Target, a DNA repair protein from a Bacteroidales bacterium (possibly a single domain of it): MKSELKDQQNLDTLNTDDIYSVMKEVLLHEEEVDPKKEYFWMIGLDEDSRLQYFELISTGNVKATSIKPMEIFRWAVMKGSANVILVRYHAGGSLDPTESDRDVTDRLLQVGRILNIKVIDFMLISEKTFKSFAVTGLLAEIEKSTKWVPRFDLIERTRKEGERIVEETINREKGKILSGRNIEIAKKMKSENESIEKIMKYSGLSKEEIEQLKID

Starting minibinder, 65 residues: MFLDYSFRGQRIRLRVPDRFTRDNIRREVFFFNDRGRIPEVTIVFRNPGGPPDDFTEFIFYPDLQ

Predicted structure:
């Protein structure tokens, strides 16, 4: 297989085959993918179709009626993703779209419209190949349906939950900034052979966290 | 328990307390930076023996391990 060198950034726009290649690596590297389990992922992309994150949302059966929309779109909202791709593995590796797949897609398309985050594909995958709802035309068929019109209470719950998630994520980012500085302090003290007790006191990190630090 | 991942030459090994198993994994999130590498991973576990909505979240920074 040919390898290609990238300078500083992953500037490649990801297409459907690129997404499958990533997911195939996930399937193969987690060599204990239980063929009797369902898996559901979301992939967040920016306006240039560059990968921002991917997330395993569930290792169980996901149904349209049990979807908690903002739990699924949380990181897409926080990262400001323009587009998302939904990926599902059915137990046994079947690539036949189910009614559940159609219903989940329909529901998440509706939520995406509310959030201004476009669901651009739903992919069924196996270790050997994939089936794209976008490529096969099924996504367009689902998008034309008006069967599932969002209710006002769904719109309001989605908006309120989105606000909560943004607030929580901001607080997490603040914690990461503080943790980063504390880690820098601990690394410096560790490289200077300071005692573990002193490093804990000045960095605020636990003994276990300090022991895991690698010194540059 | 160790969780091992590999992306484009970046190897990630995450140490998780032994009370958890892979069956407890509820969510995994991998964030990418502008260089295509993964500086952060978040994993949410369902707590063993707890109520169904009892979760523990871990945030890992592979570049700092």
């Amino acid at each position: 297989m040919k390898s290609e060198l990238k300078d500083q950034q992953n500037l490649d726009t990801l297409n459907t085959d690129d997404i499958y290649s990533v997911m195939k690596e996930v399937l193969l590297h987690e060599e204990e993918v239980d063929p009797k389990k369902e898996y559901f992922w979301m992939i967040g992309l920016d306006e240039d179709s560059r990968l921002q994150y991917f997330e395993l949302i569930s290792t169980g059966n996901v149904k349209a009626t049990s979807i908690k929309p903002m739990e699924i779109f949380r990181w897409a909202v926080m990262k400001g993703s323009a587009n998302v791709i939904l990926v599902r593995y059915h137990a046994g590796g079947s690539l036949d779209p189910t009614e559940s797949d159609r219903d989940v897609t329909d529901r998440l398309l509706q939520v995406g419209r509310i959030l201004n985050i476009k669901v651009i594909d739903f992919m069924l995958i196996s270790e050997k190949t994939f089936k794209s709802f976008a490529v096969t035309g099924l996504l367009a068929e689902i998008e034309k349906s008006t069967k599932w019109v969002p209710r006002f209470d769904l719109i309001e719950r989605t908006r309120k939950e989105g606000e909560r998630i943004v607030e929580e994520t901001i607080n997490r980012e603040k914690g990461k900034i503080l943790s980063g500085r504390n880690i820098e302090i601990a690394k410096k003290m560790k490289s200077e052979n300071e005692s573990i007790e002193k490093i804990m006191k000045y960095s605020g990190l636990s003994k276990e966290e300090i022991e895991q630090l690698k010194i540059d | 328990m160790f969780l091992d991942y590999s992306f484009r030459g970046q190897r990630i090994r995450l140490r998780v307390p032994d009370r958890f198993t892979r069956d407890n994994i509820r969510r995994e999130v991998f964030f990418f930076n502008d260089r295509g590498r993964i500086p952060e991973v978040t994993i949410v576990f369902r707590n063993p023996g707890g109520p169904p909505d009892d979760f523990t979240e871990f945030i890992f920074y592979p570049d700092l391990q």

The site centers on a target strand running from Gln52 to Ser58. Around it lie helices carrying Val22, Val26, Trp75, Lys79, Glu173 and Lys176, along with several loops. The binder's third strand pairs with the target strand through backbone hydrogen bonds from binder Glu28, Phe30 and Phe32. All structures and binding outcomes here are computer predictions, not measurements.

The first variant, N24Q/F30I, is expected to be a much weaker binder than the start. Binder Asn24 is a loop residue with no steady contact, whereas Phe30 both packs against target Phe54 and pairs with its backbone. The variant has no reliable pose. Losing the aromatic ring is a plausible cause, but the two replacements cannot be separated.

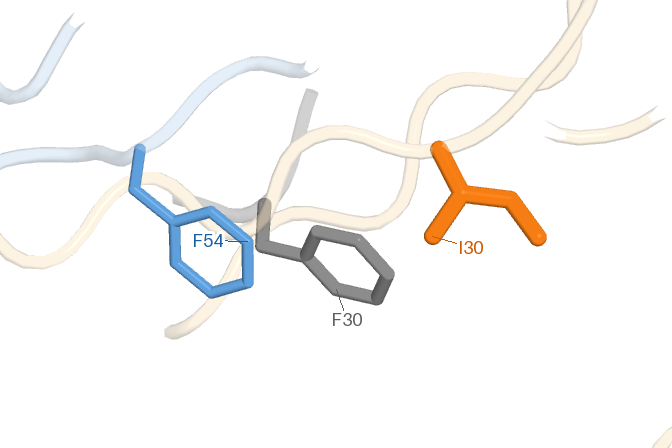
F30I beside target Phe54, with the variant overlaid on the earlier pose, the old side chain in gray, the new one in orange and target residues in blue. Only one of the repeated predictions is pictured each time, with dashes for its possible hydrogen bonds; the text follows the consensus of the predictions, so the two can differ.

E28H/I59E is computed to be strongly unfavorable. In the start, binder Glu28 pairs with and rests against target Leu56, while Ile59, on the fifth strand, leans on target Arg172. The model cannot place this variant with confidence, so either replacement could be responsible.

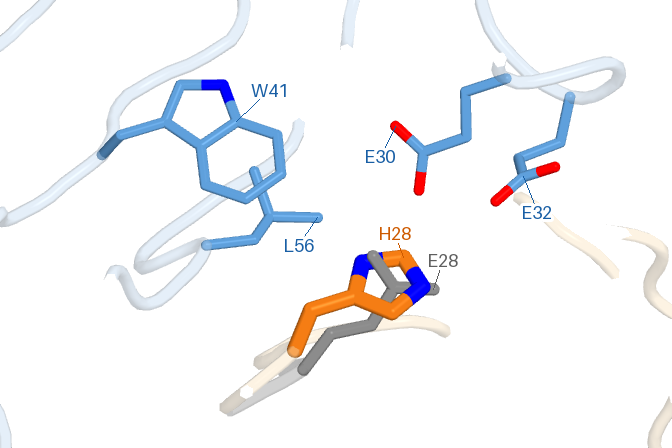
E28H with target Glu30, Glu32, Trp41 and Leu56.

With F30I/F32Y, predicted binding again falls sharply and no dependable pose emerges. Binder Phe32 normally lies across target Leu51, Gln52, Tyr53 and Phe54. A tyrosine hydroxyl might fit poorly there, but F30I also removes the ring that meets target Phe54, so the tyrosine cannot be judged alone.

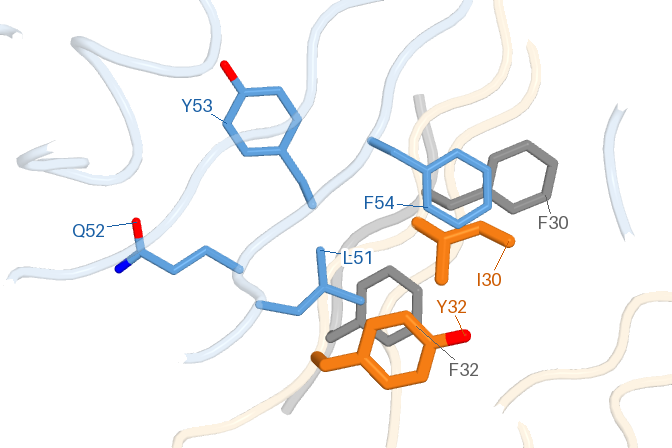
F30I/F32Y with target Leu51, Gln52, Tyr53 and Phe54.

A much weaker binder is also expected from F31L/E57S. Binder Phe31 sits against target Tyr53, Trp75 and Lys79, and binder Glu57 forms a salt bridge with target Arg172. Giving up both a ring and a charge leaves the placement uncertain, with no way to apportion the loss.

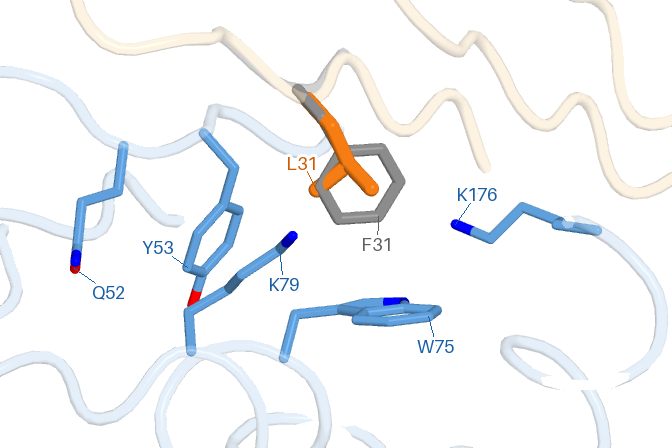
F31L overlaid on the earlier pose, near target Tyr53, Trp75 and Lys79.

F31Y/R35T is computed to be unfavorable. Binder Tyr31 keeps the phenylalanine's packing and adds a hydrogen bond to target Trp75, against which binder Arg27 and Val44 now also settle. In the loop, Thr35 loses only the arginine's glancing contact with target Asn10. These contacts do not explain the decline.

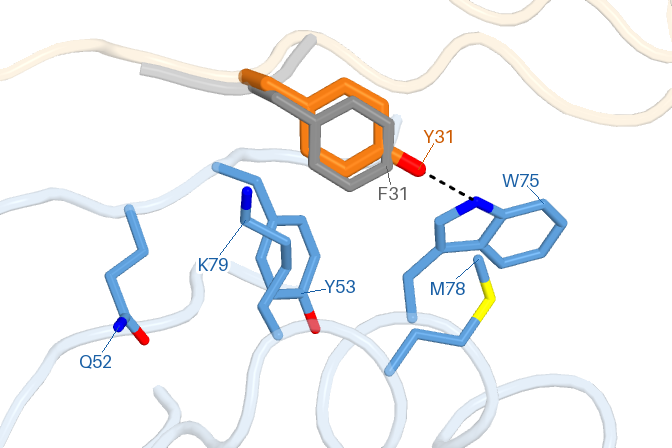
F31Y with target Tyr53, Trp75, Met78 and Lys79.

The single replacement I25K is expected to weaken binding greatly. Binder Ile25, in the loop before the third strand, only brushes target Leu56 and Thr59, yet the lysine variant has no trustworthy pose. Perhaps the isoleucine helps shape that loop, but its slight contacts do not account for the effect.

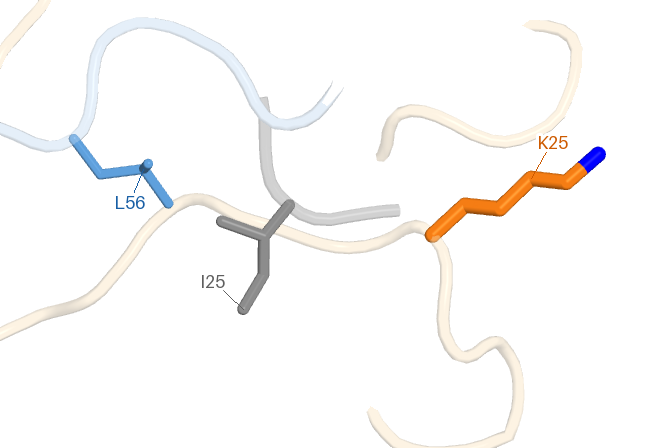
I25K overlaid on the earlier pose, beside target Leu56.

For V29I/E40R, the computed effect is unfavorable. Binder Val29 touches target Tyr53, Glu55 and Trp75, and the larger isoleucine keeps only the last two. On the fourth strand, Arg40 trades the glutamate's salt bridge with target Lys176 for one with Glu173. The pose shifts, moving binder Phe7 from target Phe54 toward Val22 and taking binder Tyr61 off Lys176. The new charge pair apparently does not make up for the rearrangement.

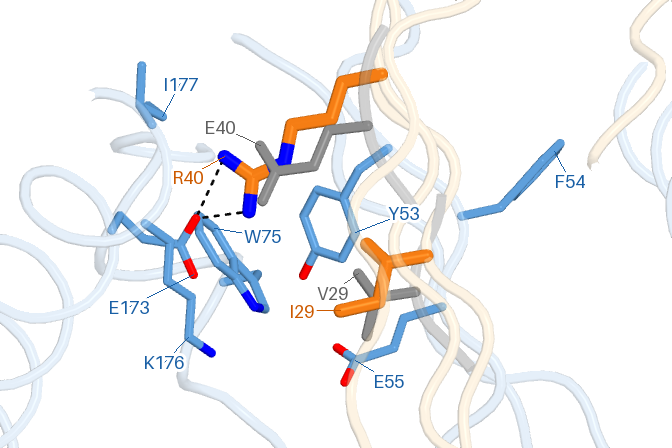
V29I/E40R with target Tyr53, Glu55, Trp75, Glu173 and Lys176.

R27F is computed to be highly unfavorable. Binder Arg27 forms a salt bridge with target Glu55, packs against Ile57 and donates a hydrogen bond to the Glu71 backbone. A phenyl ring can supply neither polar interaction, which may be why no convincing pose is found.

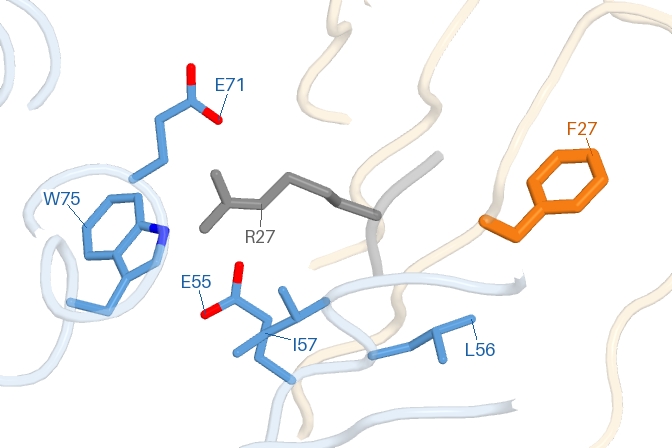
R27F overlaid on the earlier pose, among target Glu55, Ile57, Glu71 and Trp75.

E28M is expected to give a much stronger binder, and it becomes the current lead. Binder Met28 retains the backbone pairing with target Leu56, though the glutamate's packing there is not reproduced in this model. Binder Phe7 picks up target Val22, and Tyr61 leaves target Lys176. These changes hardly explain so large a gain. One possibility is that an uncharged, greasy side chain sits more comfortably than an acid near target Leu56 and Glu30.

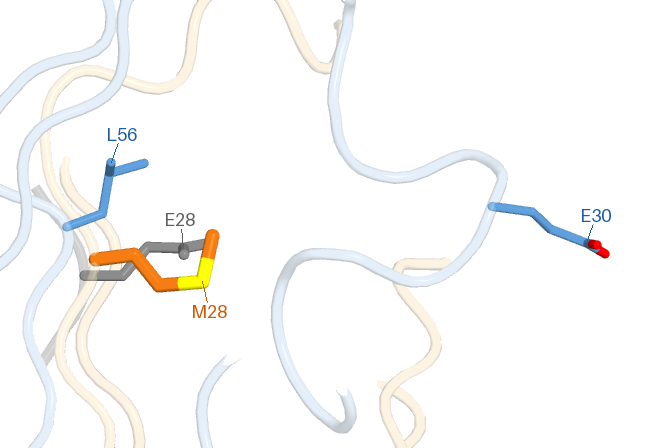
E28M with target Glu30 and Leu56.

Made on that lead, R26K/M28E is computed to be unfavorable. Binder Arg26 has a salt bridge with target Glu71, while the lysine only grazes target Leu56 through Ser58. The restored Glu28 packs on Leu56 again, and binder Glu40, Thr42 and Ile59 gain contacts at target Lys176 or Arg172. The decline fits a preference for methionine at 28, although the lysine may contribute.

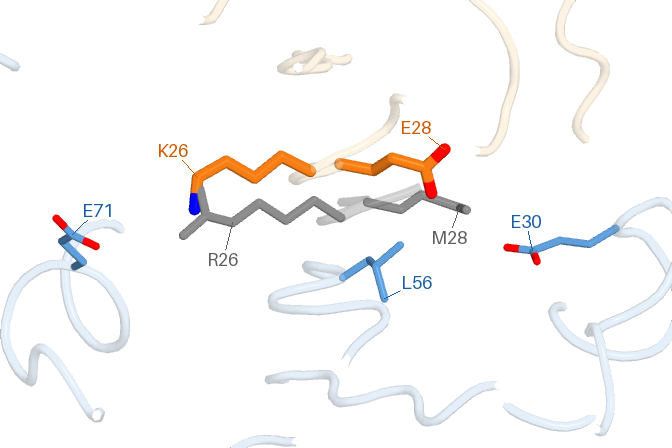
R26K/M28E with target Glu30, Leu56 and Glu71.

E40D is expected to bind far more weakly than the current lead. Binder Glu40 reaches target Lys176 to make a salt bridge. Aspartate has the same charge but is one methylene shorter, and the variant cannot be docked reliably. Reach may matter, or aspartate may suit the binder's strand less well.

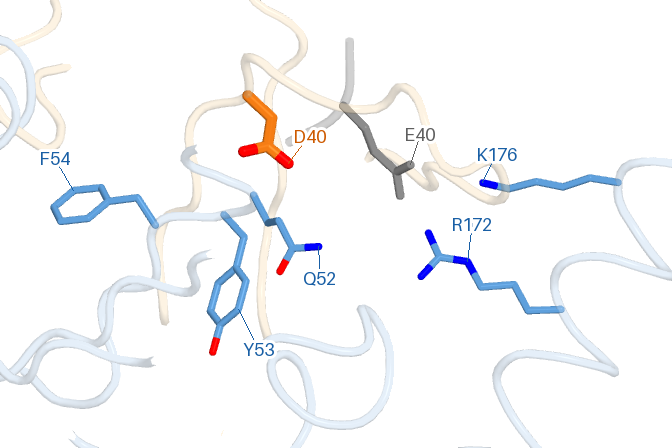
E40D overlaid on the earlier pose, with target Tyr53, Arg172 and Lys176.

The calculation finds F32H unfavorable. Binder Phe32 covers target Leu51 through Phe54 and pairs with the Gln52 backbone. With histidine the binder adopts a different pose, in which the ring rests on target Arg50 and hydrogen bonds to the Leu51 backbone. A smaller, more polar ring seems less able to hold this end of the strand in place.

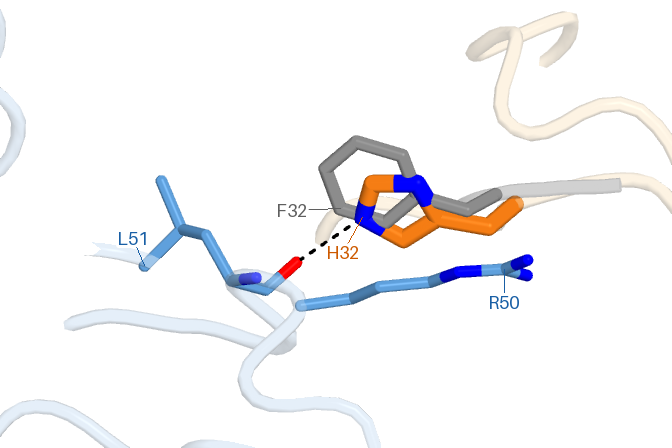
F32H with target Arg50 and Leu51, with the old binder overlaid on the new pose.

R27F, now tried alongside Met28, is expected to be a weaker binder than the current lead. This time a pose is obtained, with binder Phe27 against target Trp75. That aromatic contact apparently cannot replace the arginine's salt bridge with target Glu55 and its contacts with Glu71.

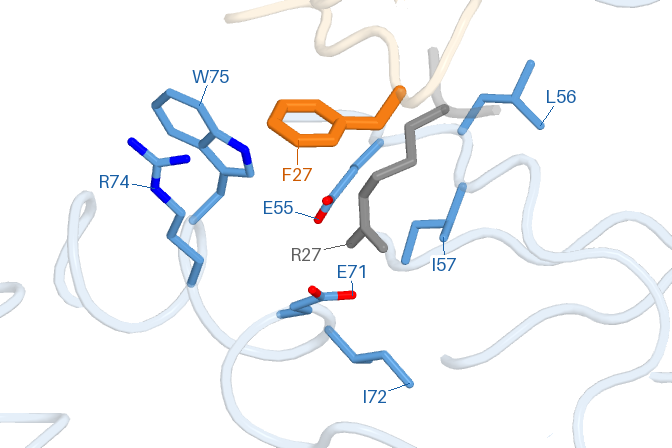
R27F with target Glu55, Ile57, Glu71, Arg74 and Trp75.

V29R/F31H is computed to be unfavorable as well. Binder Arg29 keeps the valine's three packing partners and adds a salt bridge with target Glu55. His31 stays on target Trp75 and hydrogen bonds to Lys79, but it loses Tyr53, and the pose shifts. The added polar bonds may be worth less than the original hydrophobic fit.

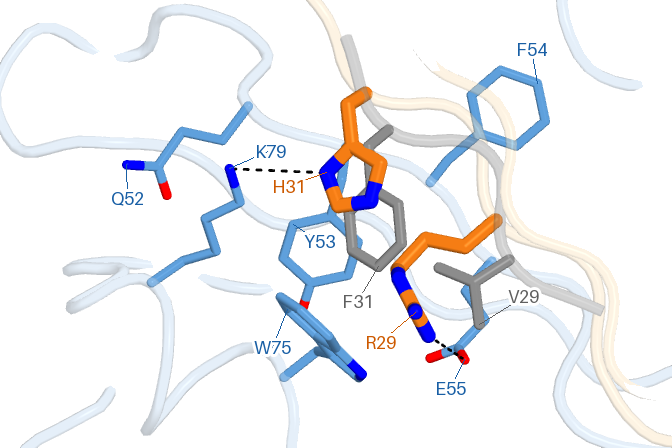
V29R/F31H with target Tyr53, Glu55, Trp75 and Lys79.

From F30T, a far weaker binder is expected. Threonine is too small and polar to mimic binder Phe30 against target Phe54, and the model offers no reliable placement. Because this replacement comes alone, it supports the earlier suspicion that position 30 needs its ring.

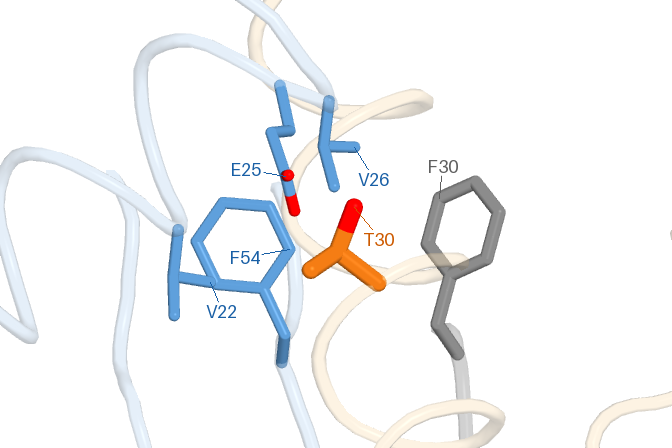
F30T overlaid on the earlier pose, with target Val22, Glu25, Val26 and Phe54.

R26A/T42R is computed to be favorable and takes over as the current lead. Binder Ala26 gives up the salt bridge with target Glu71. On the fourth strand, where Thr42 had no steady contact, Arg42 lies against target Trp75 and forms a salt bridge with Glu173, despite the like charge of nearby Lys176. Binder Val29 loses its Trp75 contact. Arginine is well suited to spanning an aromatic ring and an acid, making it the likelier source of the gain, but neither replacement is tested alone.

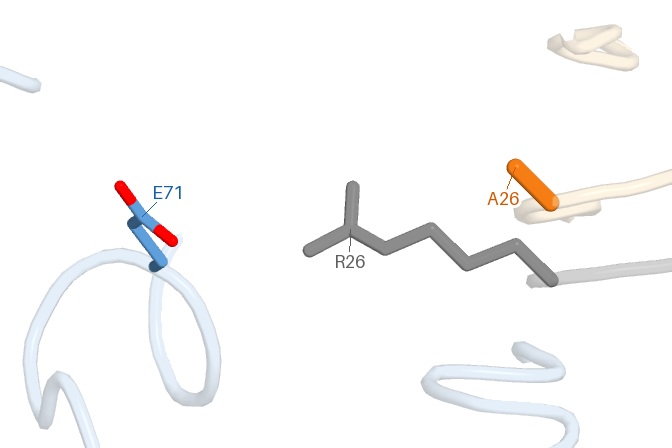
R26A with target Glu71.

On this lead, R27V is expected to bind much more weakly. Here binder Arg27 packs on target Ile57 and sits near the positive Arg74, while valine touches only Glu55. The pose shifts, so that binder Ile25 and Ala26 gain backbone bonds with target Ser58 and Val29 regains Trp75, but binder Tyr5 and Arg22 lose their hold on target Glu32. Since the arginine has no Glu55 salt bridge in this lead, its length and shape probably matter as well as its charge.

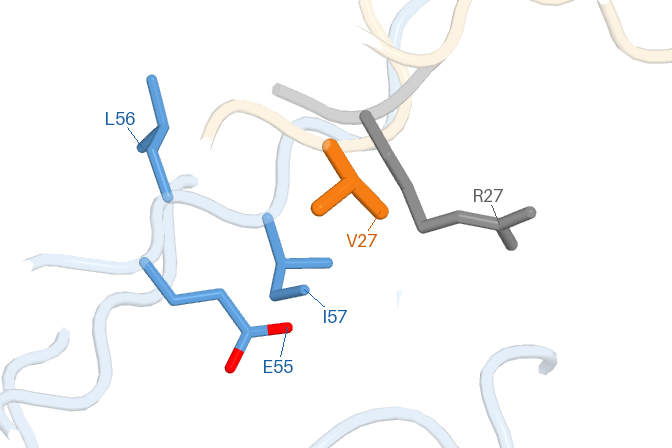
R27V with target Glu55, Leu56 and Ile57.

The best design overall is E28M/R26A/T42R, which has a confidently modelled interface and is expected to be a much stronger binder than the start.

Its sequence: MFLDYSFRGQRIRLRVPDRFTRDNIARMVFFFNDRGRIPEVRIVFRNPGGPPDDFTEFIFYPDLQ

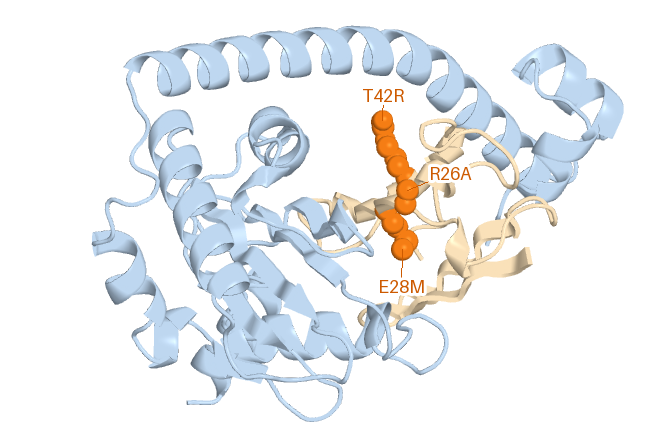
The final complex, with the target in pale blue, the binder in pale orange and the side chains changed by E28M/R26A/T42R as orange spheres.

For this target, the predictions favor a binder strand whose positions 28, 30 and 32 pair with the backbones of target Leu56, Phe54 and Gln52. They favor phenylalanine at 30, against target Val26 and Phe54, and at 32, across Leu51 through Phe54. Phe31, facing target Tyr53, Trp75 and Lys79, and the compact Val29 are also worth keeping, though their alternatives were only tried in pairs. Position 28 does better with methionine than glutamate, and 27 does better with arginine than phenylalanine or valine.

Around that strand, the preferred model has binder Arg42 reaching target Trp75 and Glu173, with alanine tolerated at 26. Binder Tyr5 and Arg22 engage target Glu32, and Phe7 covers target Val22 and Val26. The predictions argue against smaller polar side chains at 30 or 32, lysine at 25 and aspartate at 40. They also caution against trading the strand's hydrophobic fit for an extra hydrogen bond or salt bridge.